Client: The target is an ArsR family transcriptional regulator from Bacillales. Its sequence is: MLEHVTDQAGLKQAVKVYKALGEPTRLKIALLLTEERNLCCTDIKSKLESIAGSTLSHHLKQLTDCGLLEQRKDGTYVFFSVNREVARKYAPYLLD

The starting minibinder is: GPSRFAQLASAEGEAQFLRRLADNMLNSGFVEVAEEIHQEAVDERQRQTARVLREALERHRAQ

Modelled complex:
């Protein structure tokens, strides 16, 4: 795409995405959510062995802050899913 | 077939995935990311992640 030249905001987002996915646990979370789609925190925690809830919350915040995950409140639960537009632009390998 | 989630069961699988992510970033035109990631790294894990991207950039430029 001719749009591969990045403006400053796009560069900052690309940096955040790479940093977020450069940690193995966050990478696993992102891949899980491409495969299992739309999971709440307890579902994610059950799929990841030996992770404390506060550690998982920190990772989910970093993934949402870079725009890679979206969250949606449904009653008392918060559900997470991959923002496929962001993934396609900054980390397309996640979607392969 | 085995899910890509399962492929991350080893340090080798994690490294391969990060390397492919770096290649995707560079092929998408985000070459400036390598310098920013290097400048922002503050611990050994972040420096390792920055090295992966720097190595990918070197391979990209050698072509």
């Amino acid at each position: 795409m001719l749009e591969h030249v990045t403006d400053q905001a796009g560069l900052k987002q690309a940096v955040k995405v790479y940093k977020a996915l450069g940690e193995p646990t966050r990478l696993k979370i992102a891949l899980l959510l491409t495969e299992e789609r739309n999971l709440c925190c307890t579902d994610i925690k059950s799929k990841l062995e030996s992770i404390a809830g506060s550690t998982l919350s920190h990772h989910l915040k970093q993934l949402t802050d870079c725009g890679l995950l979206e969250q949606r409140k449904d009653g008392t639960y918060v559900f997470f899913s991959v923002n496929r537009e962001v993934a396609r632009k900054y980390a397309p390998y996640l979607l392969d | 077939g085995p899910s890509r989630f399962a492929q991350l069961a080893s340090a080798e699988g994690e490294a391969q995935f990060l390397r492919r992510l770096a290649d995707n970033m560079l092929n998408s035109g985000f070459v400036e990311v390598a310098e920013e990631i290097h400048q922002e790294a503050v611990d050994e894990r972040q420096r390792q992640t920055a090295r992966v991207l720097r190595e990918a950039l070197e391979r990209h430029r050698a072509q």

What is the site like?

Consultant: It is mostly helical. Target Y18, L21, L27, L31 and Y93 form a largely nonpolar surface, with charged K19, E23, K28 and E35 nearby. Every structure and binding verdict here comes from computation, not from measurement.

Client: Trial 1 makes the binder mutations L18->D and N24->H. L18 rests on target Y18, while N24 touches target P92 and Y93 and hydrogen-bonds to the Y93 backbone. What happens?

Consultant: The variant is predicted to bind much worse than the start, with no reliable placement on the target. Burying aspartate's charge may be costly, but histidine could share the blame.

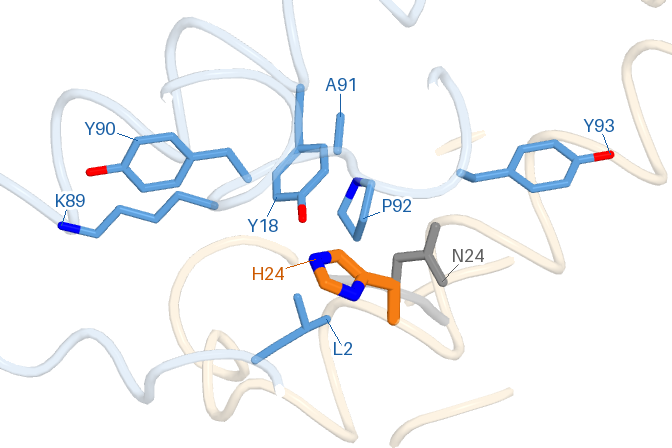
N24->H is shown near target P92 and Y93, with the old side chain gray, the new one orange and target residues blue. The close-ups each come from a single predicted structure, whose polar contacts are dashed; the text goes by what most predictions agree on, which may be fewer bonds.

Client: Trial 2 tries A22->V, where alanine lies against target Y18. How does it fare?

Consultant: It is expected to reduce affinity, and the binder's position becomes uncertain. Branched valine may crowd the tyrosine, and it generally suits a helix less well than alanine.

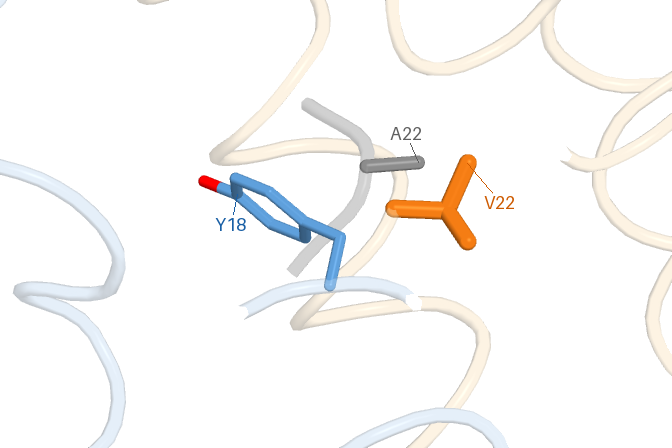
A22->V is shown beside target Y18.

Client: Trial 3 pairs F17->Y with N24->V. F17 contacts target L27, L31, Y93 and L94, and N24 meets target P92 and Y93. What is the prediction?

Consultant: A far weaker binder is expected, with no dependable pose. Putting a hydroxyl among leucines or removing asparagine's hydrogen bond could each be responsible. The start remains the best design so far.

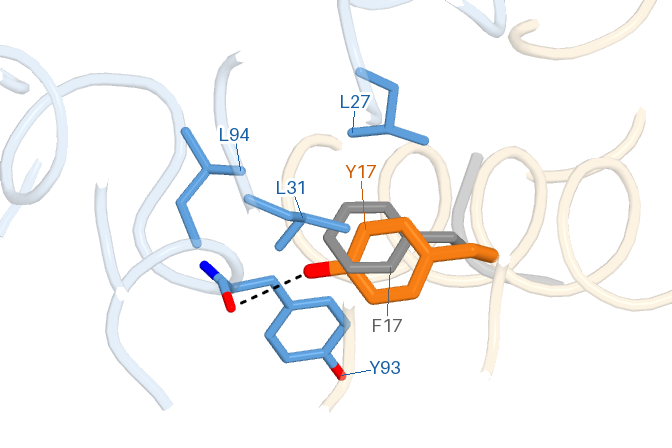
F17->Y is shown among target L27, L31, Y93 and L94.

Client: Trial 4 makes E44->R in helix 3, where the glutamate has no lasting contact with the target. What follows?

Consultant: It is predicted to bind far more tightly and becomes the best design so far. R44 only grazes target E23, but the pose shifts. Binder R4 gains a hydrogen bond to target T34, binder L18 reaches target L27, and binder F5 trades target K28 and L48 for L31. Relieving repulsion between two glutamates may allow the new arrangement.

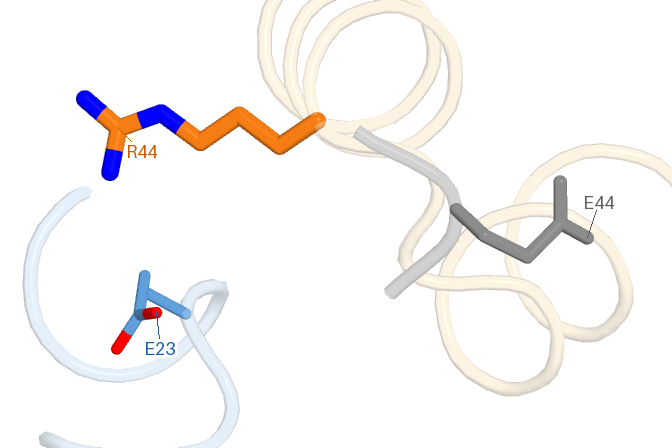
E44->R is shown near target E23, with the old binder laid onto the new pose.

Client: Trial 5 is R4->P in helix 1. The arginine forms a salt bridge with target E35 and hydrogen-bonds to target T34 and the backbone of L94 and D96. What does proline do?

Consultant: It is predicted to diminish binding sharply. P4 merely brushes target L31 and E35, and the polar links disappear. Proline also lacks a backbone NH, so it may disturb how the start of this helix meets target E35.

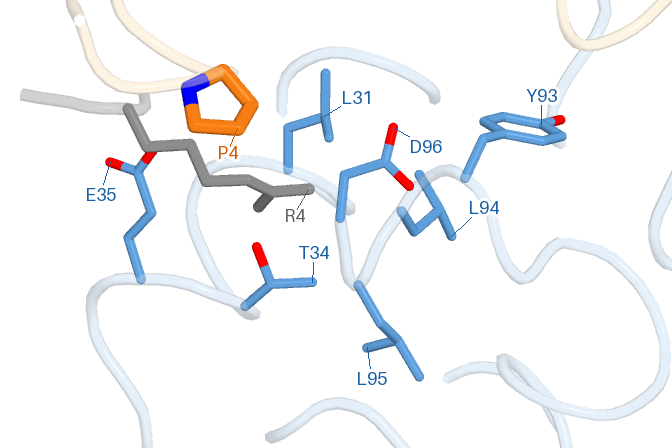
R4->P is shown near target L31, T34, E35, L94 and D96.

Client: Trial 6 combines M25->W and R44->E. M25 sits against target Y18, and R44 lightly touches target E23. What is expected?

Consultant: Much weaker binding is predicted, without a clear pose. Restoring the glutamate undoes the mutation from trial 4, which probably hurts. Tryptophan may also crowd target Y18, but its effect is not isolated.

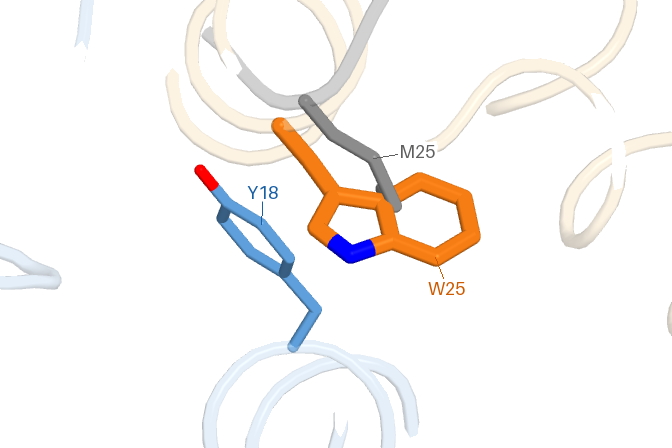
M25->W is shown beside target Y18, with the variant laid onto the earlier pose.

Client: Trial 7 makes L21->V in helix 2. Binder L21 touches target Y18 and the target's own L21. How does valine compare?

Consultant: It is predicted to bind worse. V21 keeps target L21 and reaches L27 and Y93, but loses Y18, while binder R20 leaves target Y93. The shorter side chain probably fills this space less well.

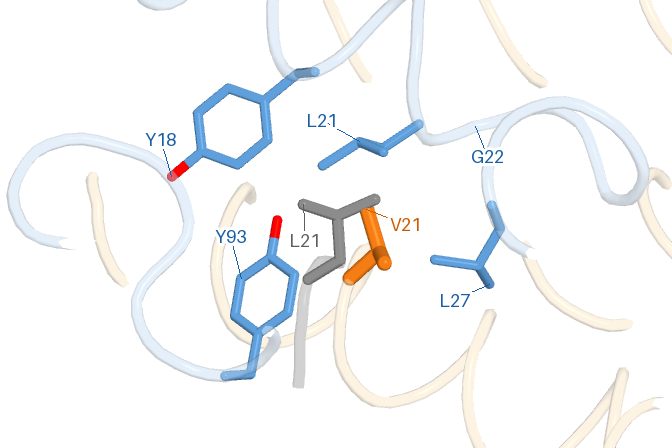
Binder L21->V is shown among target Y18, L21, L27 and Y93.

Client: Trial 8 joins R4->F and R44->N. R4 has its polar links to target T34, E35, L94 and D96, and R44 skims target E23. What comes of it?

Consultant: Predicted binding is about unchanged, so the trial 4 design stays. Neither new residue holds a steady contact, and binder F5 and L8 lose target L31, so the contacts don't explain the tie. Neither arginine seems indispensable, and what matters at position 44 may be the absence of negative charge.

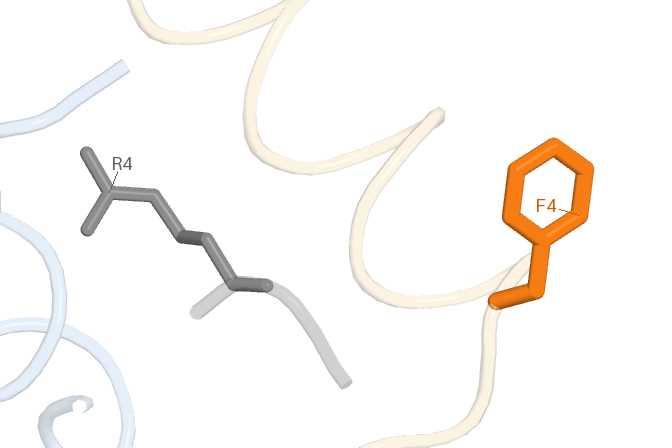
R4->F is shown with the old binder laid onto the new pose and no target residue close enough to draw.

Client: Trial 9 brings A9->K and N24->L. A9 grazes target K28. N24 now touches target M1 and Y93 and hydrogen-bonds to the M1 backbone. What is the verdict?

Consultant: The pair is expected to reduce affinity greatly, and no trustworthy complex emerges. Lysine may repel target K28, and leucine's side chain cannot hydrogen-bond. Either could matter.

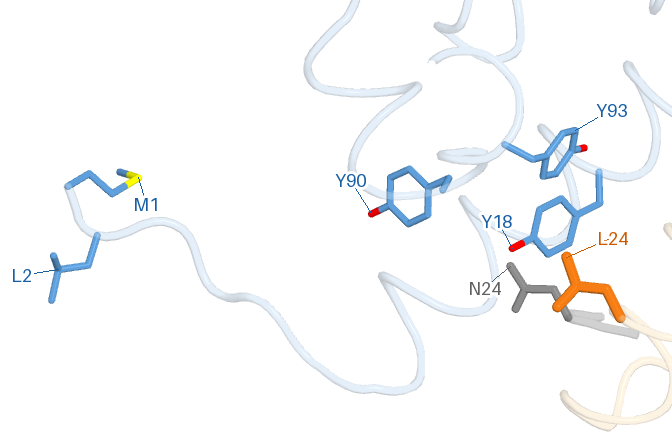
N24->L is shown near target M1 and Y93.

Client: Trial 10 uses E14->R and N24->E. E14 forms a salt bridge with target K28, and N24 contacts target M1 and Y93. How does that go?

Consultant: This variant is predicted to bind far more weakly, and its placement is unresolved. Arginine would turn attraction to target K28 into repulsion, while glutamate lacks asparagine's hydrogen-bond donor. Their effects cannot be separated.

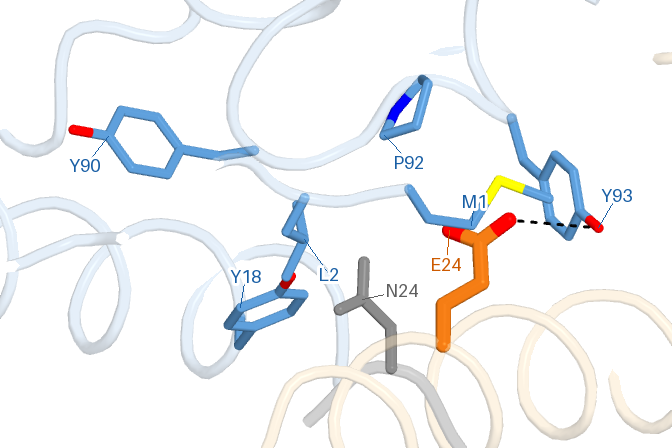
N24->E is shown near target M1, P92 and Y93.

Client: Trial 11 makes L18->T and Q46->L. L18 touches target L27. Q46, in a loop, hydrogen-bonds to target E23 and lies against P24. What results?

Consultant: Together they are predicted to boost binding, and both join R44 in the best design so far. T18 only skims target L27, while L46 keeps target P24 without the hydrogen bond to E23. Binder F5 regains target K28, and binder E14 meets target P24. Leucine may suit the nonpolar proline ring, but neither mutation can take sole credit.

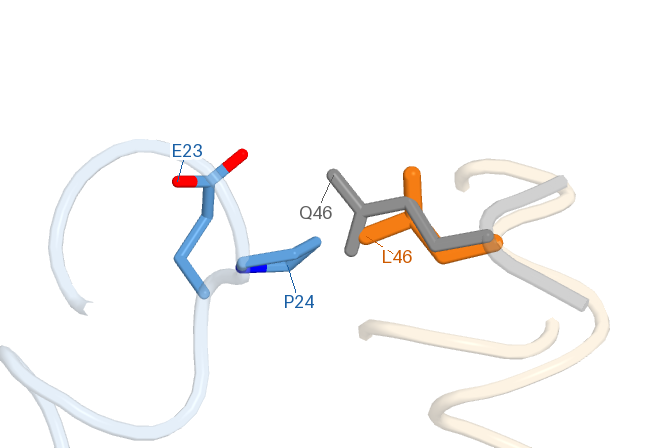
Q46->L is shown beside target E23 and P24.

Client: Trial 12 tries S3->L and L21->M. S3 brushes target E35, and binder L21 now contacts target Y18, L21 and Y93. What do they do?

Consultant: Affinity is expected to stay about level, and neither is kept. L3 still scarcely reaches target E35, and M21 retains target Y18 and Y93. Flexible, nonpolar methionine seems a reasonable substitute for leucine.

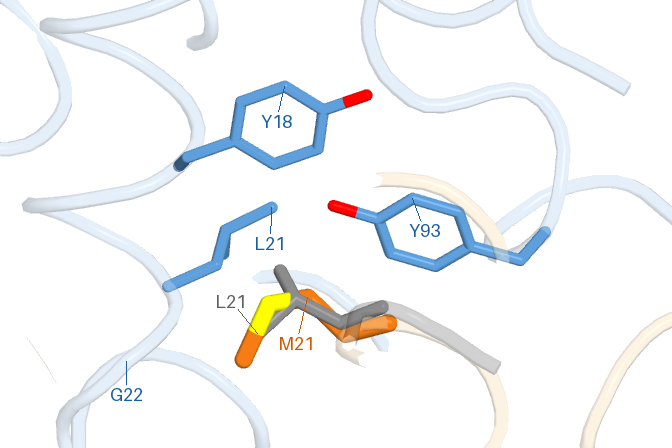
Binder L21->M is shown among target Y18, L21, G22 and Y93.

Client: Trial 13 has N27->W and S28->E in helix 2. N27 grazes target M1, while S28 touches target L2 and hydrogen-bonds to its backbone. What is predicted?

Consultant: It is expected to be a much weaker binder, with no settled pose. A bulky ring and a longer, charged side chain may fit poorly against the target's N-terminus, though either alone might account for the loss.

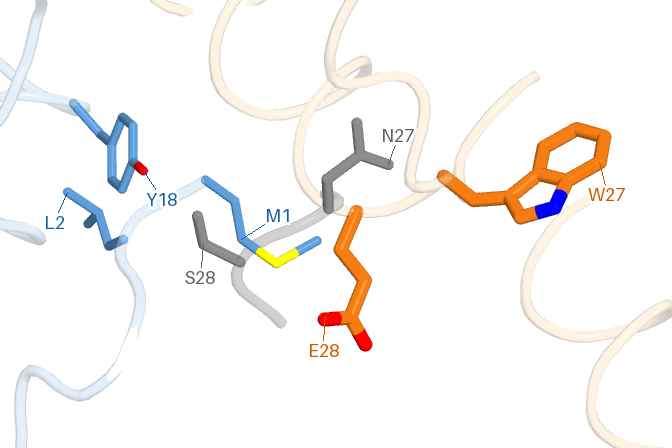
S28->E and N27->W are shown near target M1, L2 and Y18, with the variant laid onto the earlier pose.

Client: Trial 14 is L21->F, replacing the binder leucine that contacts target Y18, L21 and Y93. How does the ring fare?

Consultant: This variant is predicted to bind more weakly. F21 keeps those partners and adds target G22, but binder V33 loses target K19 and binder L46 loses target P24. The ring appears to fit locally, so the cost may lie in adjustments elsewhere.

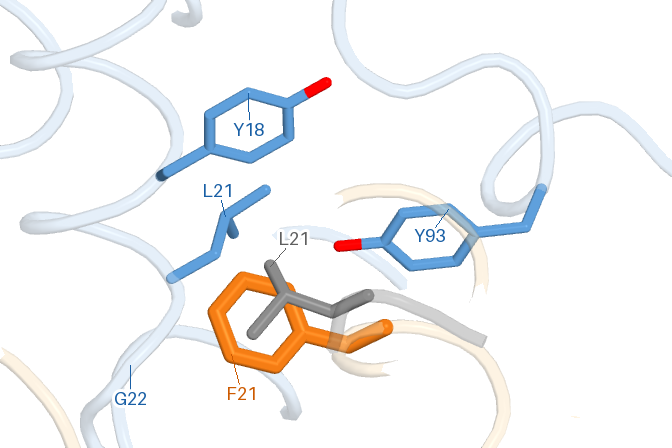
Binder L21->F is shown among target Y18, L21, G22 and Y93.

Client: Trial 15 combines R4->H and L21->K. R4 hydrogen-bonds to target T34 and, through its backbone, to E35. Binder L21 sits among target Y18, L21 and Y93. What happens?

Consultant: A large drop in affinity is predicted, and the binder cannot be placed reliably. Burying lysine in a nonpolar patch is a plausible cause, although histidine may contribute.

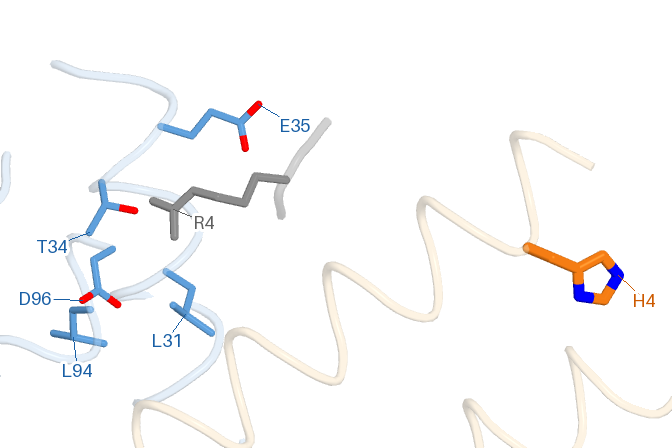
R4->H is shown near target T34 and E35, with the variant laid onto the earlier pose.

Client: Trial 16 makes L8->E and L21->P. L8 leans on target L31, and binder L21 on target Y18, L21 and Y93. And the outcome?

Consultant: It is predicted to bind far worse, with no convincing pose. Proline could break helix 2, and glutamate would put a charge against a leucine. Their shares are unknown.

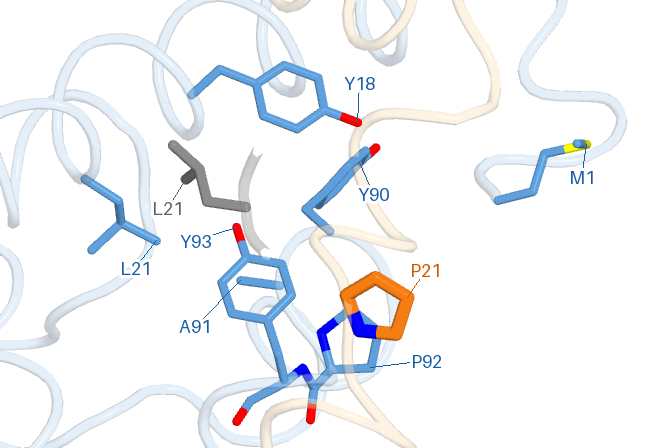
Binder L21->P is shown near target Y18, L21 and Y93, with the variant laid onto the earlier pose.

Client: Trial 17 pairs F5->W with I37->W. F5 touches target K28, L32 and L48, and its backbone hydrogen-bonds to target E35. I37 covers target Y18, K19 and G22. How do they do?

Consultant: They are predicted to diminish binding greatly. W5 keeps the same contacts. W37 touches target G22 and hydrogen-bonds to its backbone, but loses Y18 and K19. That suggests a poor fit at position 37, without isolating it.

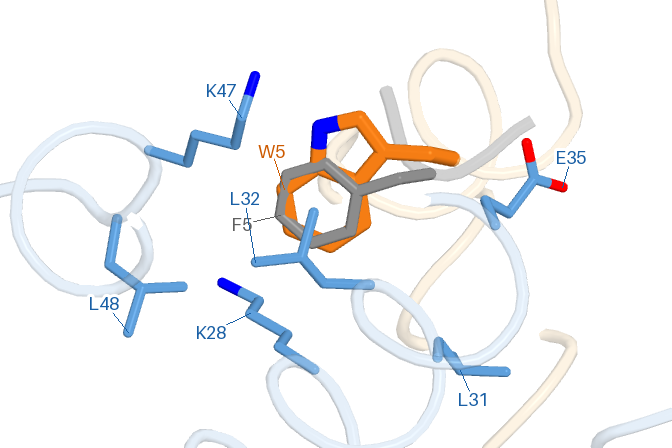
F5->W is shown among target K28, L32, E35 and L48.

Client: Trial 18 combines S3->N and L21->F. S3 lightly touches target E35, and binder L21 contacts target Y18, L21 and Y93. What is expected?

Consultant: The pair is expected to enhance affinity, and both are kept. N3 rests against target E35, and F21 contacts target Y18, L21, G22 and Y93. Binder F30 gains target L11, though binder F5 and N24 lose hydrogen bonds to target E35 and Y18, respectively. Since L21->F alone is predicted to bind worse, S3->N makes the difference in this background, perhaps by reaching farther than serine.

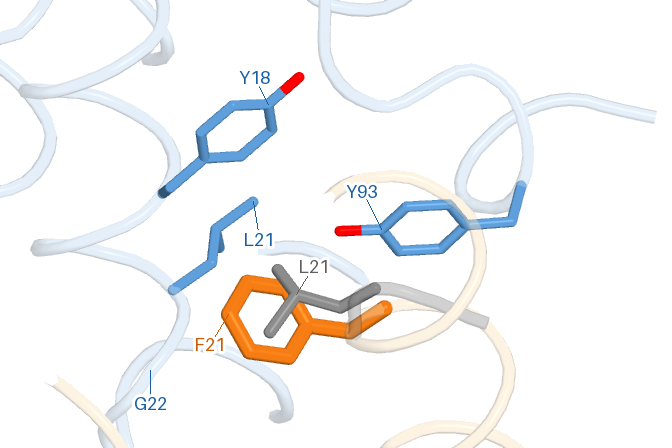
Binder L21->F is shown with target Y18, L21, G22 and Y93.

Client: Which design is best overall?

Consultant: The trial 18 design, carrying S3->N, L18->T, L21->F, E44->R and Q46->L. It is predicted to bind far better than the start, with a confidently modelled interface. Its sequence is: GPNRFAQLASAEGEAQFTRRFADNMLNSGFVEVAEEIHQEAVDRRLRQTARVLREALERHRAQ

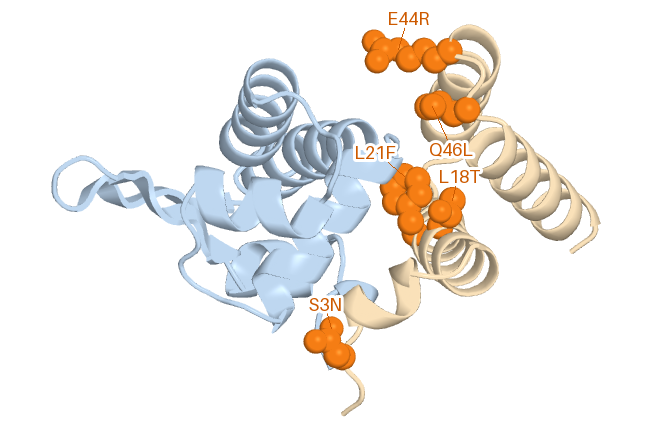
The final complex is shown with the target pale blue, the binder pale orange and side chains that differ from the start as orange spheres.

Client: What does this target want from a binder?

Consultant: The predictions favor a nonpolar core with polar edges. Binder F5, L8 and F17 cover the patch around target K28, L31 and L32, while binder F21, M25, F30 and I37 surround target Y18. Position 21 suits leucine, probably methionine, or phenylalanine when accompanied by N3, and position 22 favors small alanine over valine.

At the edges, they favor N3 and R4 near target E35, though R4 may be replaceable, along with N24 beside target Y93 and no negative charge at position 44. T18 and L46 are supported as a pair. Every replacement of N24 fares badly, but always alongside another mutation.

They argue against proline at position 4. Less certainly, because the mutations come in pairs, they also disfavor proline at 21, charges at 8, 18, 21 or 28, positive residues facing target K28, and tryptophan at 27 or 37.